Mutations in a nanobody modelled against a DUF4404 family protein

The nanobody covered a largely helical, highly charged surface of its target, a DUF4404 family protein from Gemmatimonadota. Nothing here was measured: the structures were predicted, and each effect came from comparing the computed interfaces.

Target sequence: MTETQERLRQRLSAIHAEALRVHDSPVRADQLSAQIQEIHAGLPDAEVGDEQRIRITGSLEDALRVLRRDDDGREAARHLQAALGQLDGGGPRRPSPFLDD

Starting nanobody: QVQLQESGGGLVQAGGSLRLSCAASGTTFDIRVRGWYRQAPGKERELVAGITILGSAHYADSVKSRFTISRDNAKNTVYLQMNSLKPEDTAVYYCAAFRNTPNGTNYWGQGTQVTVSS

Backbone model:
């Protein structure tokens, strides 16, 4: 069963809230990492746009990195918030040659 | 702050191959996602392939199995190997780079034309 965009948003929001409560706990960091890894593994089949998919994949990989290396829930939460941002507005930026930054 | 330079475009017969390169320079340490987009006349721009710094890649369905994205982190360069080219692959191809933040800044190359003749 493929994961809808709305279900993915709900899961990411819950995991974001959990990340804020990790408090450098290795046990909580491991539990959260397992949940993020499950979402990461399902992204190829999720019902999201191609750009959302690759950007969310990158954000989830960064969240996993800081949880596994540092047990750092606050930094992981920043990466999870980036993933939510890619999902909620199609991102605040559109990939376009007519938009100069 | 970030400059992207594409190369490798050109004219090729259907069934042929091309390899696009995109070198990045400037402040690139926090660029986490690189990608290739294309835009044909009269069509919306579409993502062709994207790759993360860890090497996770995603492809548009229309190019899956024919195109391969890869990266060389030491050269700060991404590549798009395009095999079994079809006339419908004709487009301007742009490389892109994205910072991994909620308001992530997008950087774009100037584009390189790929024309596939039948």
């Amino acid at each position: 069963m493929t994961e809808t965009q709305e279900r993915l948003r709900q899961r990411l929001s819950a995991i974001h809230a959990e990340a804020l409560r990790v408090h450098d706990s290795p046990v909580r960091a491991d539990q959260l990492s397992a949940q993020i890894q499950e979402i990461h593994a399902g992204l190829p089949d999720a019902e999201v746009g191609d750009e959302q998919r690759i950007r969310i994949t990158g954000s989830l990989e960064d969240a996993l990195r800081v949880l596994r290396r540092d047990d750092d829930g606050r930094e992981a939460a920043r990466h999870l918030q980036a993933a939510l941002g890619q999902l909620d507005g199609g991102g605040p930026r559109r990939p376009s040659p007519f938009l100069d930054d | 702050q970030v400059q992207l330079q594409e190369s490798g475009g050109g004219l090729v017969q259907a069934g042929g191959s091309l390899r696009l390169s995109c070198a990045a320079s400037g402040t690139t340490f926090d660029i986490r996602v690189r990608g290739w987009y294309r835009q044909a006349p009269g069509k919306e721009r579409e993502l062709v392939a994207g790759i993360t710094i860890l090497g996770s890649a995603h492809y548009a369905d229309s190019v899956k199995s024919r195109f391969t994205i890869s990266r060389d982190n030491a050269k700060n360069t991404v590549y798009l190997q395009m095999n079994s080219l079809k006339p419908e692959d004709t487009a301007v191809y742009y490389c892109a780079a994205f910072r991994n933040t909620p308001n992530g800044t997008n950087y774009w190359g100037q584009g390189t034309q790929v024309t596939v003749s039948s």

Numbering is sequential along each chain, without an antibody scheme. The covered surface centred on target D50 to D62, where acidic side chains and R53 and R55 surround the hydrophobic I54. All mutations were in the binder, and each variant was made from, and compared with, the running best, initially the starting nanobody.

Variant 1. T101L changed a CDR3 threonine that grazed target A82 and Q86. It was predicted to be harmless but no improvement, and was not kept. The leucine packed against target H79, while binder N100 lost its hydrogen bonds to target S59 and D62, so gain and loss may have cancelled.

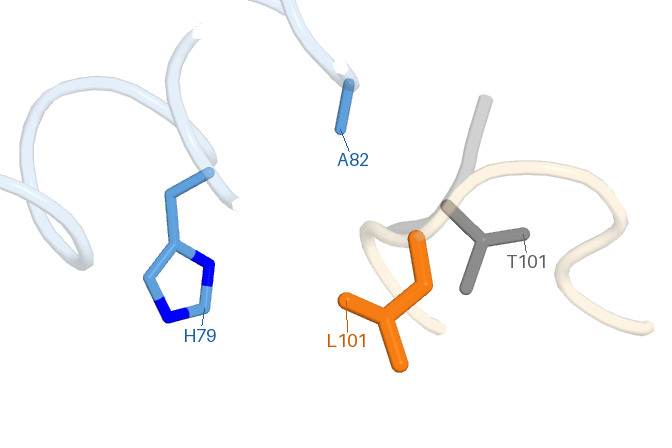
T101L near target H79 and A82, with the old side chain gray, the new one orange and target residues blue. Dashes in these pictures mark polar contacts in a single prediction; a bond that most other predictions lack is treated as absent in the text.

Variant 2. S56Y and N100R replaced two hydrogen-bonding residues: CDR2 S56 bonded to target E61, and CDR3 N100 to target S59 and D62. The pair was predicted to destabilize the complex and was dropped. The tyrosine lay against target P44, I54 and T57, and the arginine approached target R65. Lost hydrogen bonds and charge repulsion were both plausible causes.

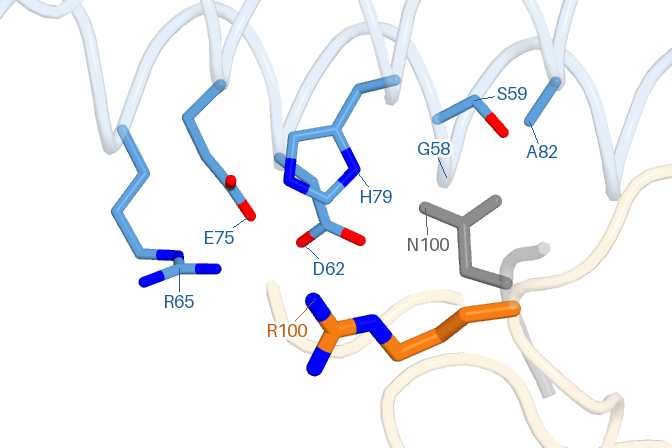
N100R with target S59, D62 and R65.

Variant 3. I51Q and Y107R altered a CDR2 residue that brushed target I54 and a CDR3 residue with no steady contact. Together they were predicted to be harmful and were discarded. Binder R107 formed a salt bridge with target D101, and Q51 remained marginal. The contacts did not explain the decline.

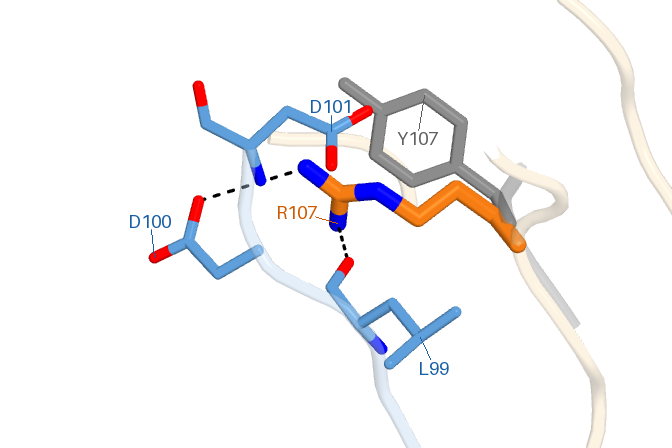
Y107R beside target L99, D100 and D101.

Variant 4. L54A shortened a CDR2 leucine that rested on target E61. This was predicted to stabilize the complex and became the running best. Alanine kept the contact, suggesting that a bulky hydrophobic group was unnecessary, and perhaps unfavorable, beside a carboxylate.

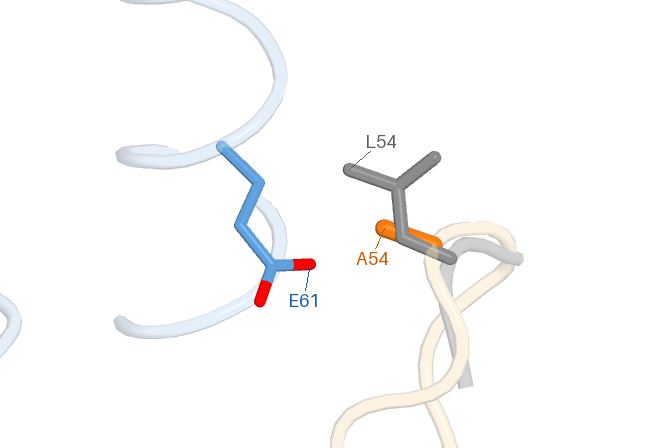
L54A next to target E61.

Variant 5. H58Q and N100D came together. Binder H58 had packed on target R53 and I54 and bonded to T57, while binder N100 now bonded to target S59, D62 and H79. The combination was predicted to be helpful and was carried forward. In a shifted pose, binder Q58 bonded to the backbone of target D50, and binder D100 kept the bonds to S59 and H79 despite the nearby negative D62. Binder R45 gained a salt bridge to target D101, and binder R99 a backbone bond to target R55. Either mutation could have driven the gain.

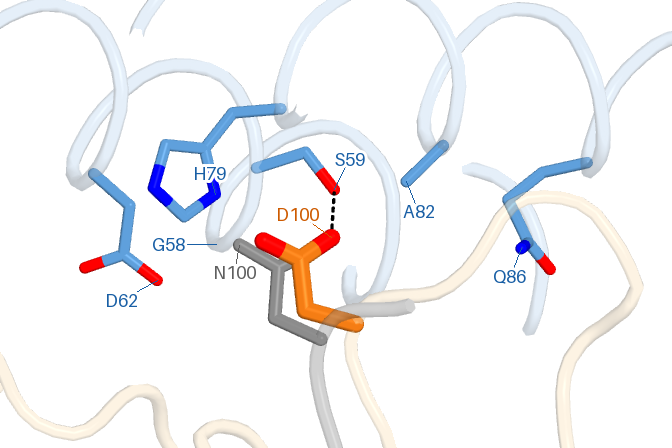
N100D among target S59, D62 and H79.

Variant 6. R32Q and S56R removed a CDR1 salt bridge to target D62, from an arginine also close to target R65, and the serine bond to target E61. They were predicted to destabilize the complex greatly and were dropped. Binder Q32 bonded to target D62 and the G58 backbone, and binder R56 paired with E61, but the new bonds of binder R45 and R99 vanished. The long arginine may have disturbed the fit, although its effect was not isolated.

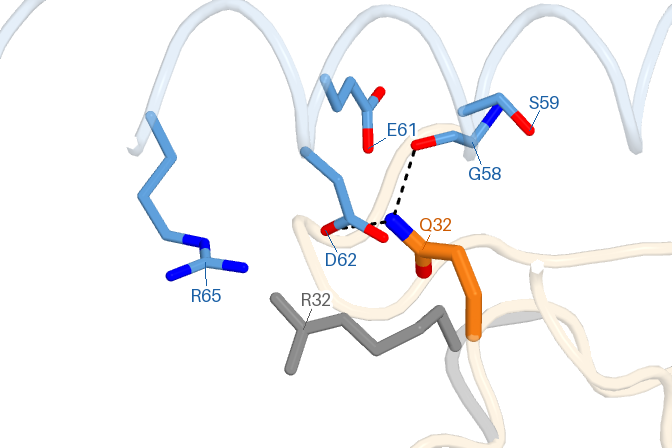
R32Q with target G58, D62 and R65.

Variant 7. G50A added a methyl group to a CDR2 position that scarcely reached target I54. It was predicted to be very harmful, and glycine stayed. The alanine pressed on I54, and binder R99 lost its bond to target R55. There was probably too little room for a side chain, or the backbone needed glycine's flexibility.

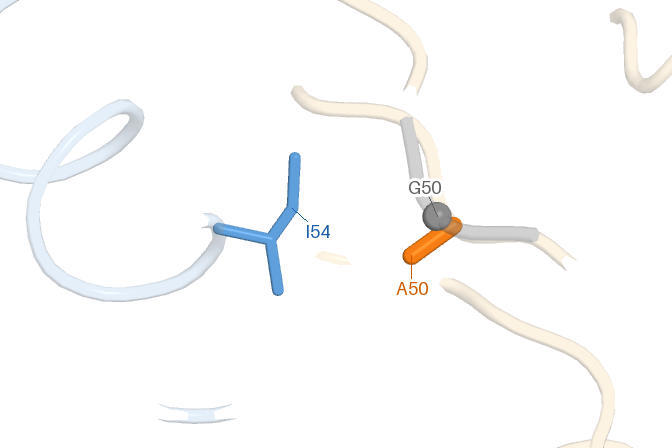
G50A facing target I54.

Variant 8. S56A removed the hydroxyl that bonded to target E61. The change was predicted to destabilize the complex and was not retained. Alanine made only glancing contacts, and the pose shifted, costing the bonds of binder R45 and R99. The hydroxyl likely helped to position CDR2.

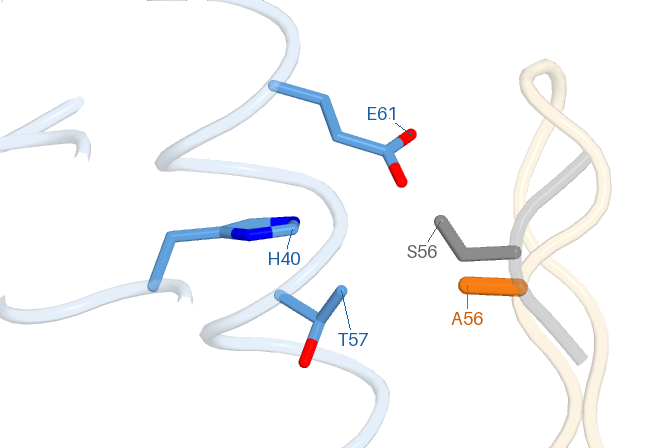
S56A near target H40, T57 and E61.

Variant 9. R32Q and T101L combined two earlier mutations, replacing the arginine between target D62 and R65 and the threonine that skimmed target A82 and Q86. The pair was predicted to stabilize the complex and became the running best. The pose shifted: binder Q32 bonded to target D62 and the G58 backbone, L101 packed on target R78 and H79, and Q58 gained contacts with target D50. Glutamine presumably avoided repulsion from R65 while still engaging D62, but neither mutation was tested alone in this background. The result cast suspicion on S56R in variant 6.

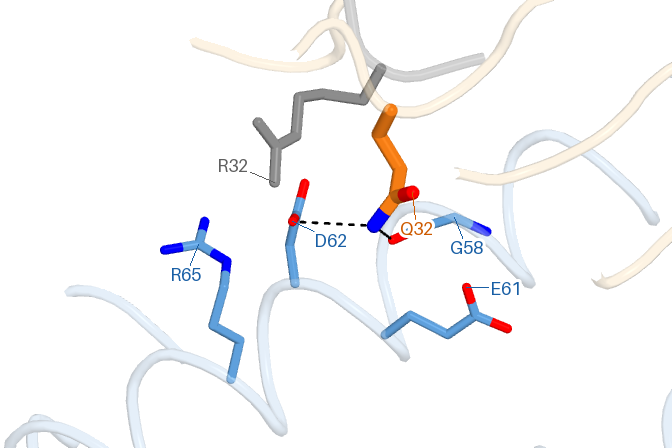
R32Q alongside target G58, E61, D62 and R65.

Variant 10. T52H and F98L changed a CDR2 threonine that packed on target T57 and bonded to E61, and a CDR3 phenylalanine lying against target R55 and Q86. The pair was predicted to be severely harmful and was set aside. No reliable pose emerged, so crowding by histidine and loss of the aromatic ring remained conjectures.

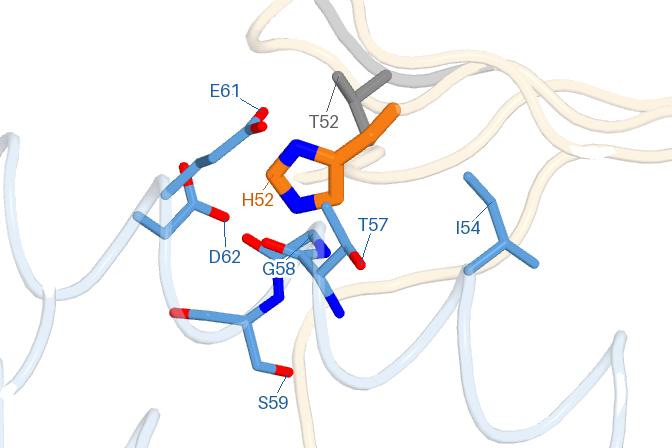
T52H near target T57, G58 and E61, with the variant laid onto the earlier design's pose.

Variant 11. D100N reverted the binder aspartate that bonded to target S59 and H79 and touched A82. The reversion was predicted to be harmful, so aspartate remained. Asparagine bonded to the backbone of target R55 instead, and binder N106 lost its own bond to R55. The carboxylate seemed better at tying S59 to H79, even with target D62 nearby.

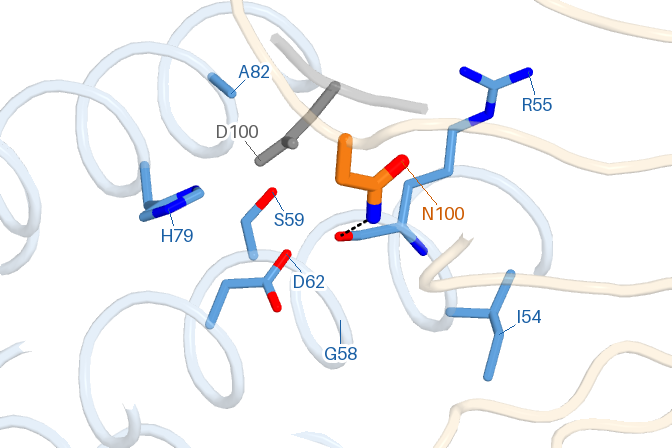
D100N with target R55, S59 and H79.

Variant 12. Q58E put a charge on the binder glutamine that bonded to both target D50 and R53. It was predicted to destabilize the complex and was dropped. Glutamate formed a salt bridge with R53 but sat close to D50. An amide, which both donates and accepts hydrogen bonds, probably suited these oppositely charged neighbors better.

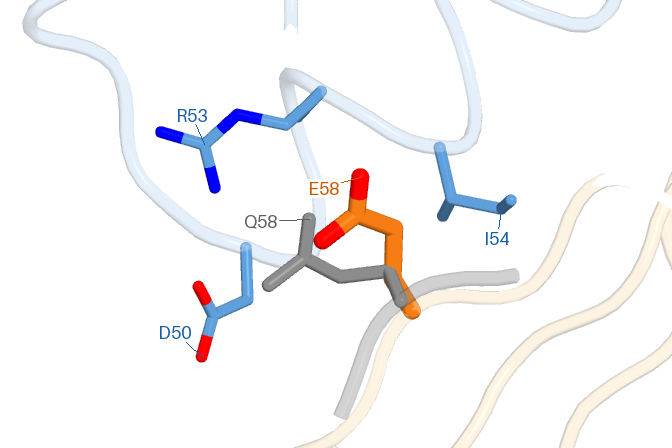
Q58E beside target D50, R53 and I54.

Variant 13. Q58M and N106R replaced that same glutamine and a CDR3 asparagine bonded to target R55. Jointly they were predicted to be harmful and were not kept. Methionine only packed on target D50, while arginine paired with target E51 but approached target R55 and R93. Lost hydrogen bonds or repulsion could have outweighed the salt bridge.

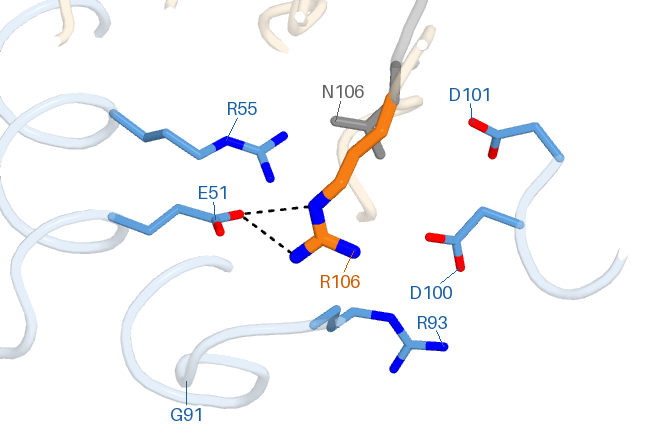
N106R among target E51, R55 and R93.

Variant 14. Y59F removed the hydroxyl from a CDR2 tyrosine on the fringe of target D50. It was predicted to be harmless, with no clear gain, and the running best stood. Phenylalanine was equally peripheral, so the hydroxyl apparently contributed little.

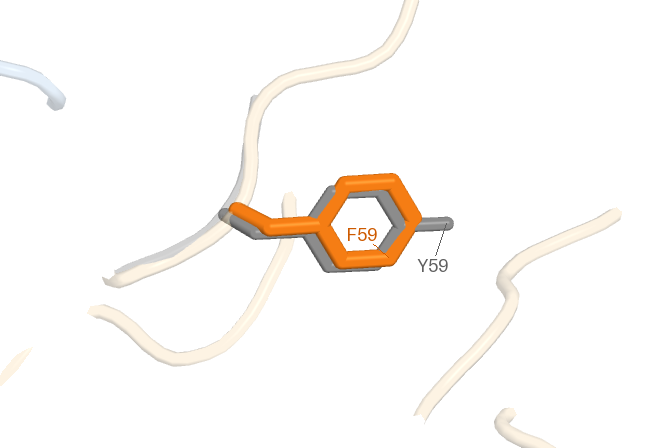
Y59F, with no target residue close enough to be drawn.

Variant 15. S56M exchanged the serine bonded to target E61 for a longer, nonpolar residue. This was predicted to destabilize the complex and was discarded. Methionine packed on target H40 and T57, but the side-chain bond to E61 was lost, as was the bond from binder Q32 to target G58. As with tyrosine, extra packing apparently could not replace the small hydroxyl.

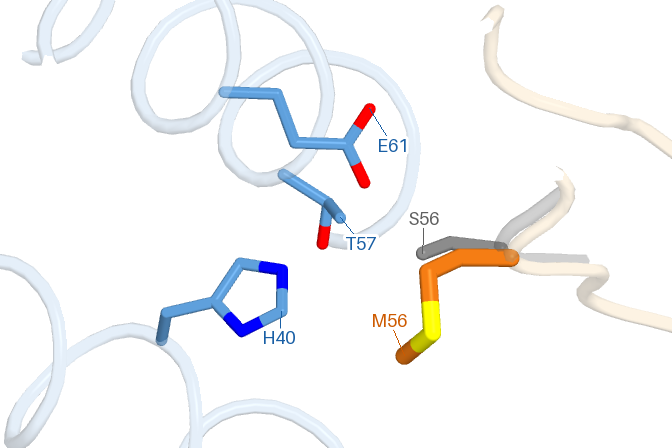
S56M with target H40, T57 and E61.

Variant 16. V33T and A57V altered a CDR1 valine packed on target I54 and a CDR2 alanine that just reached it. The two were predicted to be harmful and were dropped. Binder T33 still touched I54 and V57 stayed marginal, while binder N106 lost its bond to target R55. A polar group against isoleucine may have been costly, though the two effects were not separated.

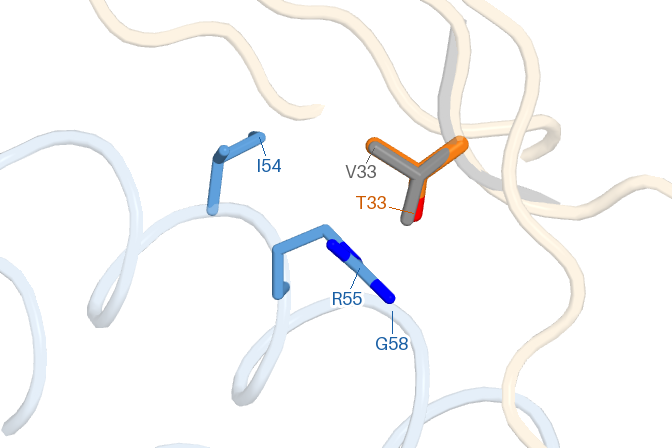
V33T near target I54, R55 and G58.

Variant 17. D100N and L101G replaced the binder aspartate bonded to target S59 and H79 and the leucine resting on target R78 and H79. This pair was predicted to destabilize the complex and was not adopted. Asparagine bonded to target S59 and D62, and glycine hardly touched the target. Both positions thus lost H79, a likely cause, although D100N alone had already fared worse.

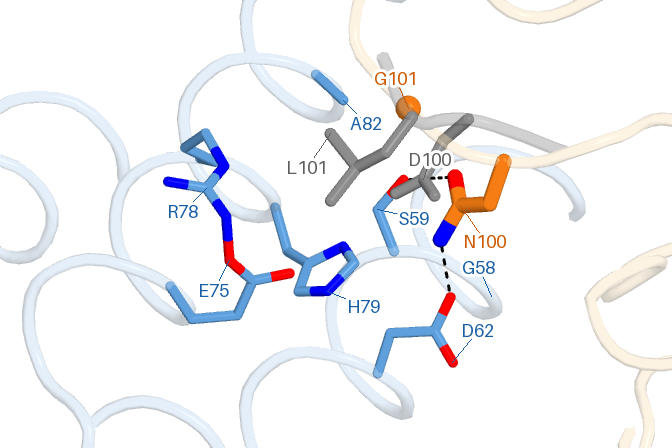
D100N and L101G with target S59, D62, R78 and H79.

Variant 18. T52S and L101R removed a methyl group from the threonine against target T57 and E61, and placed a positive charge where leucine met target R78 and H79. They were predicted to be highly harmful and were dropped. The complex could not be modelled with confidence. Repulsion from R78 was conceivable, as was looser packing at binder position 52, which variant 10 had also changed.

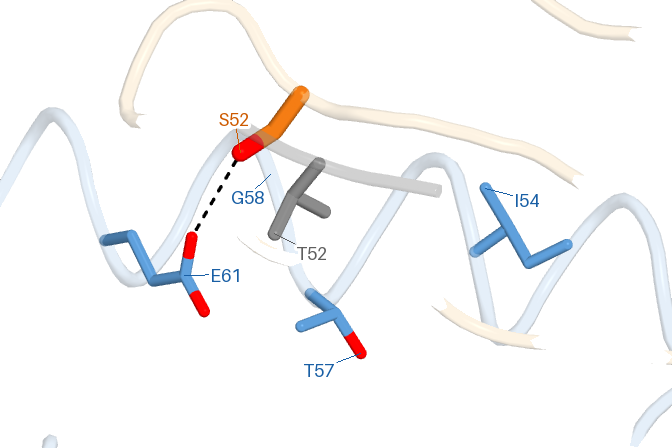
T52S near target T57, G58 and E61.

The best design overall was variant 9, carrying R32Q, L54A, H58Q, N100D and T101L. Its interface was confidently modelled and was predicted to be far more stable than the starting one.

Final nanobody: QVQLQESGGGLVQAGGSLRLSCAASGTTFDIQVRGWYRQAPGKERELVAGITIAGSAQYADSVKSRFTISRDNAKNTVYLQMNSLKPEDTAVYYCAAFRDLPNGTNYWGQGTQVTVSS

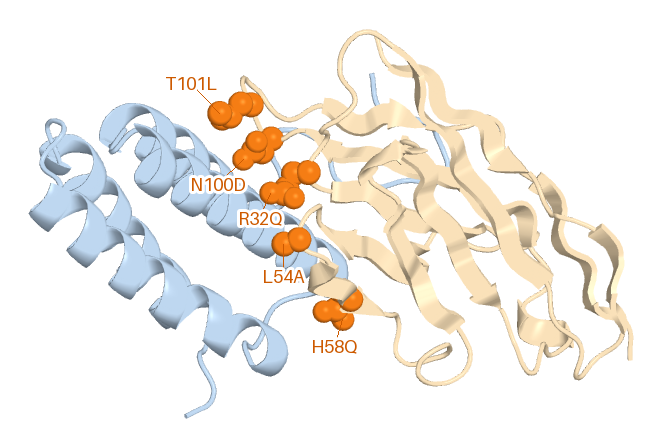
The final complex, with the target pale blue, the binder pale orange and side chains differing from the start as orange spheres.

The predictions favored compact side chains with well-placed hydrogen bonds. Around target E61, the binder did best with serine at 56, alanine at 54 and threonine at 52, although the threonine was never changed alone. Target I54 was suited by glycine at binder 50 and probably valine at 33. Glutamine at binder 58 bridged target D50 and R53, and glutamine at 32 engaged target G58 and D62. In CDR3, aspartate at 100 linked target S59 and H79, leucine at 101 covered target R78 and H79, and F98 and N106 held target R55. Framework Y37 and L47 met target E51 and D50. The predictions argued against a side chain at binder 50, replacing S56, or a negative charge at 58. They also discouraged adding arginines simply to gain salt bridges: every variant that introduced one fared worse, though always alongside a second mutation.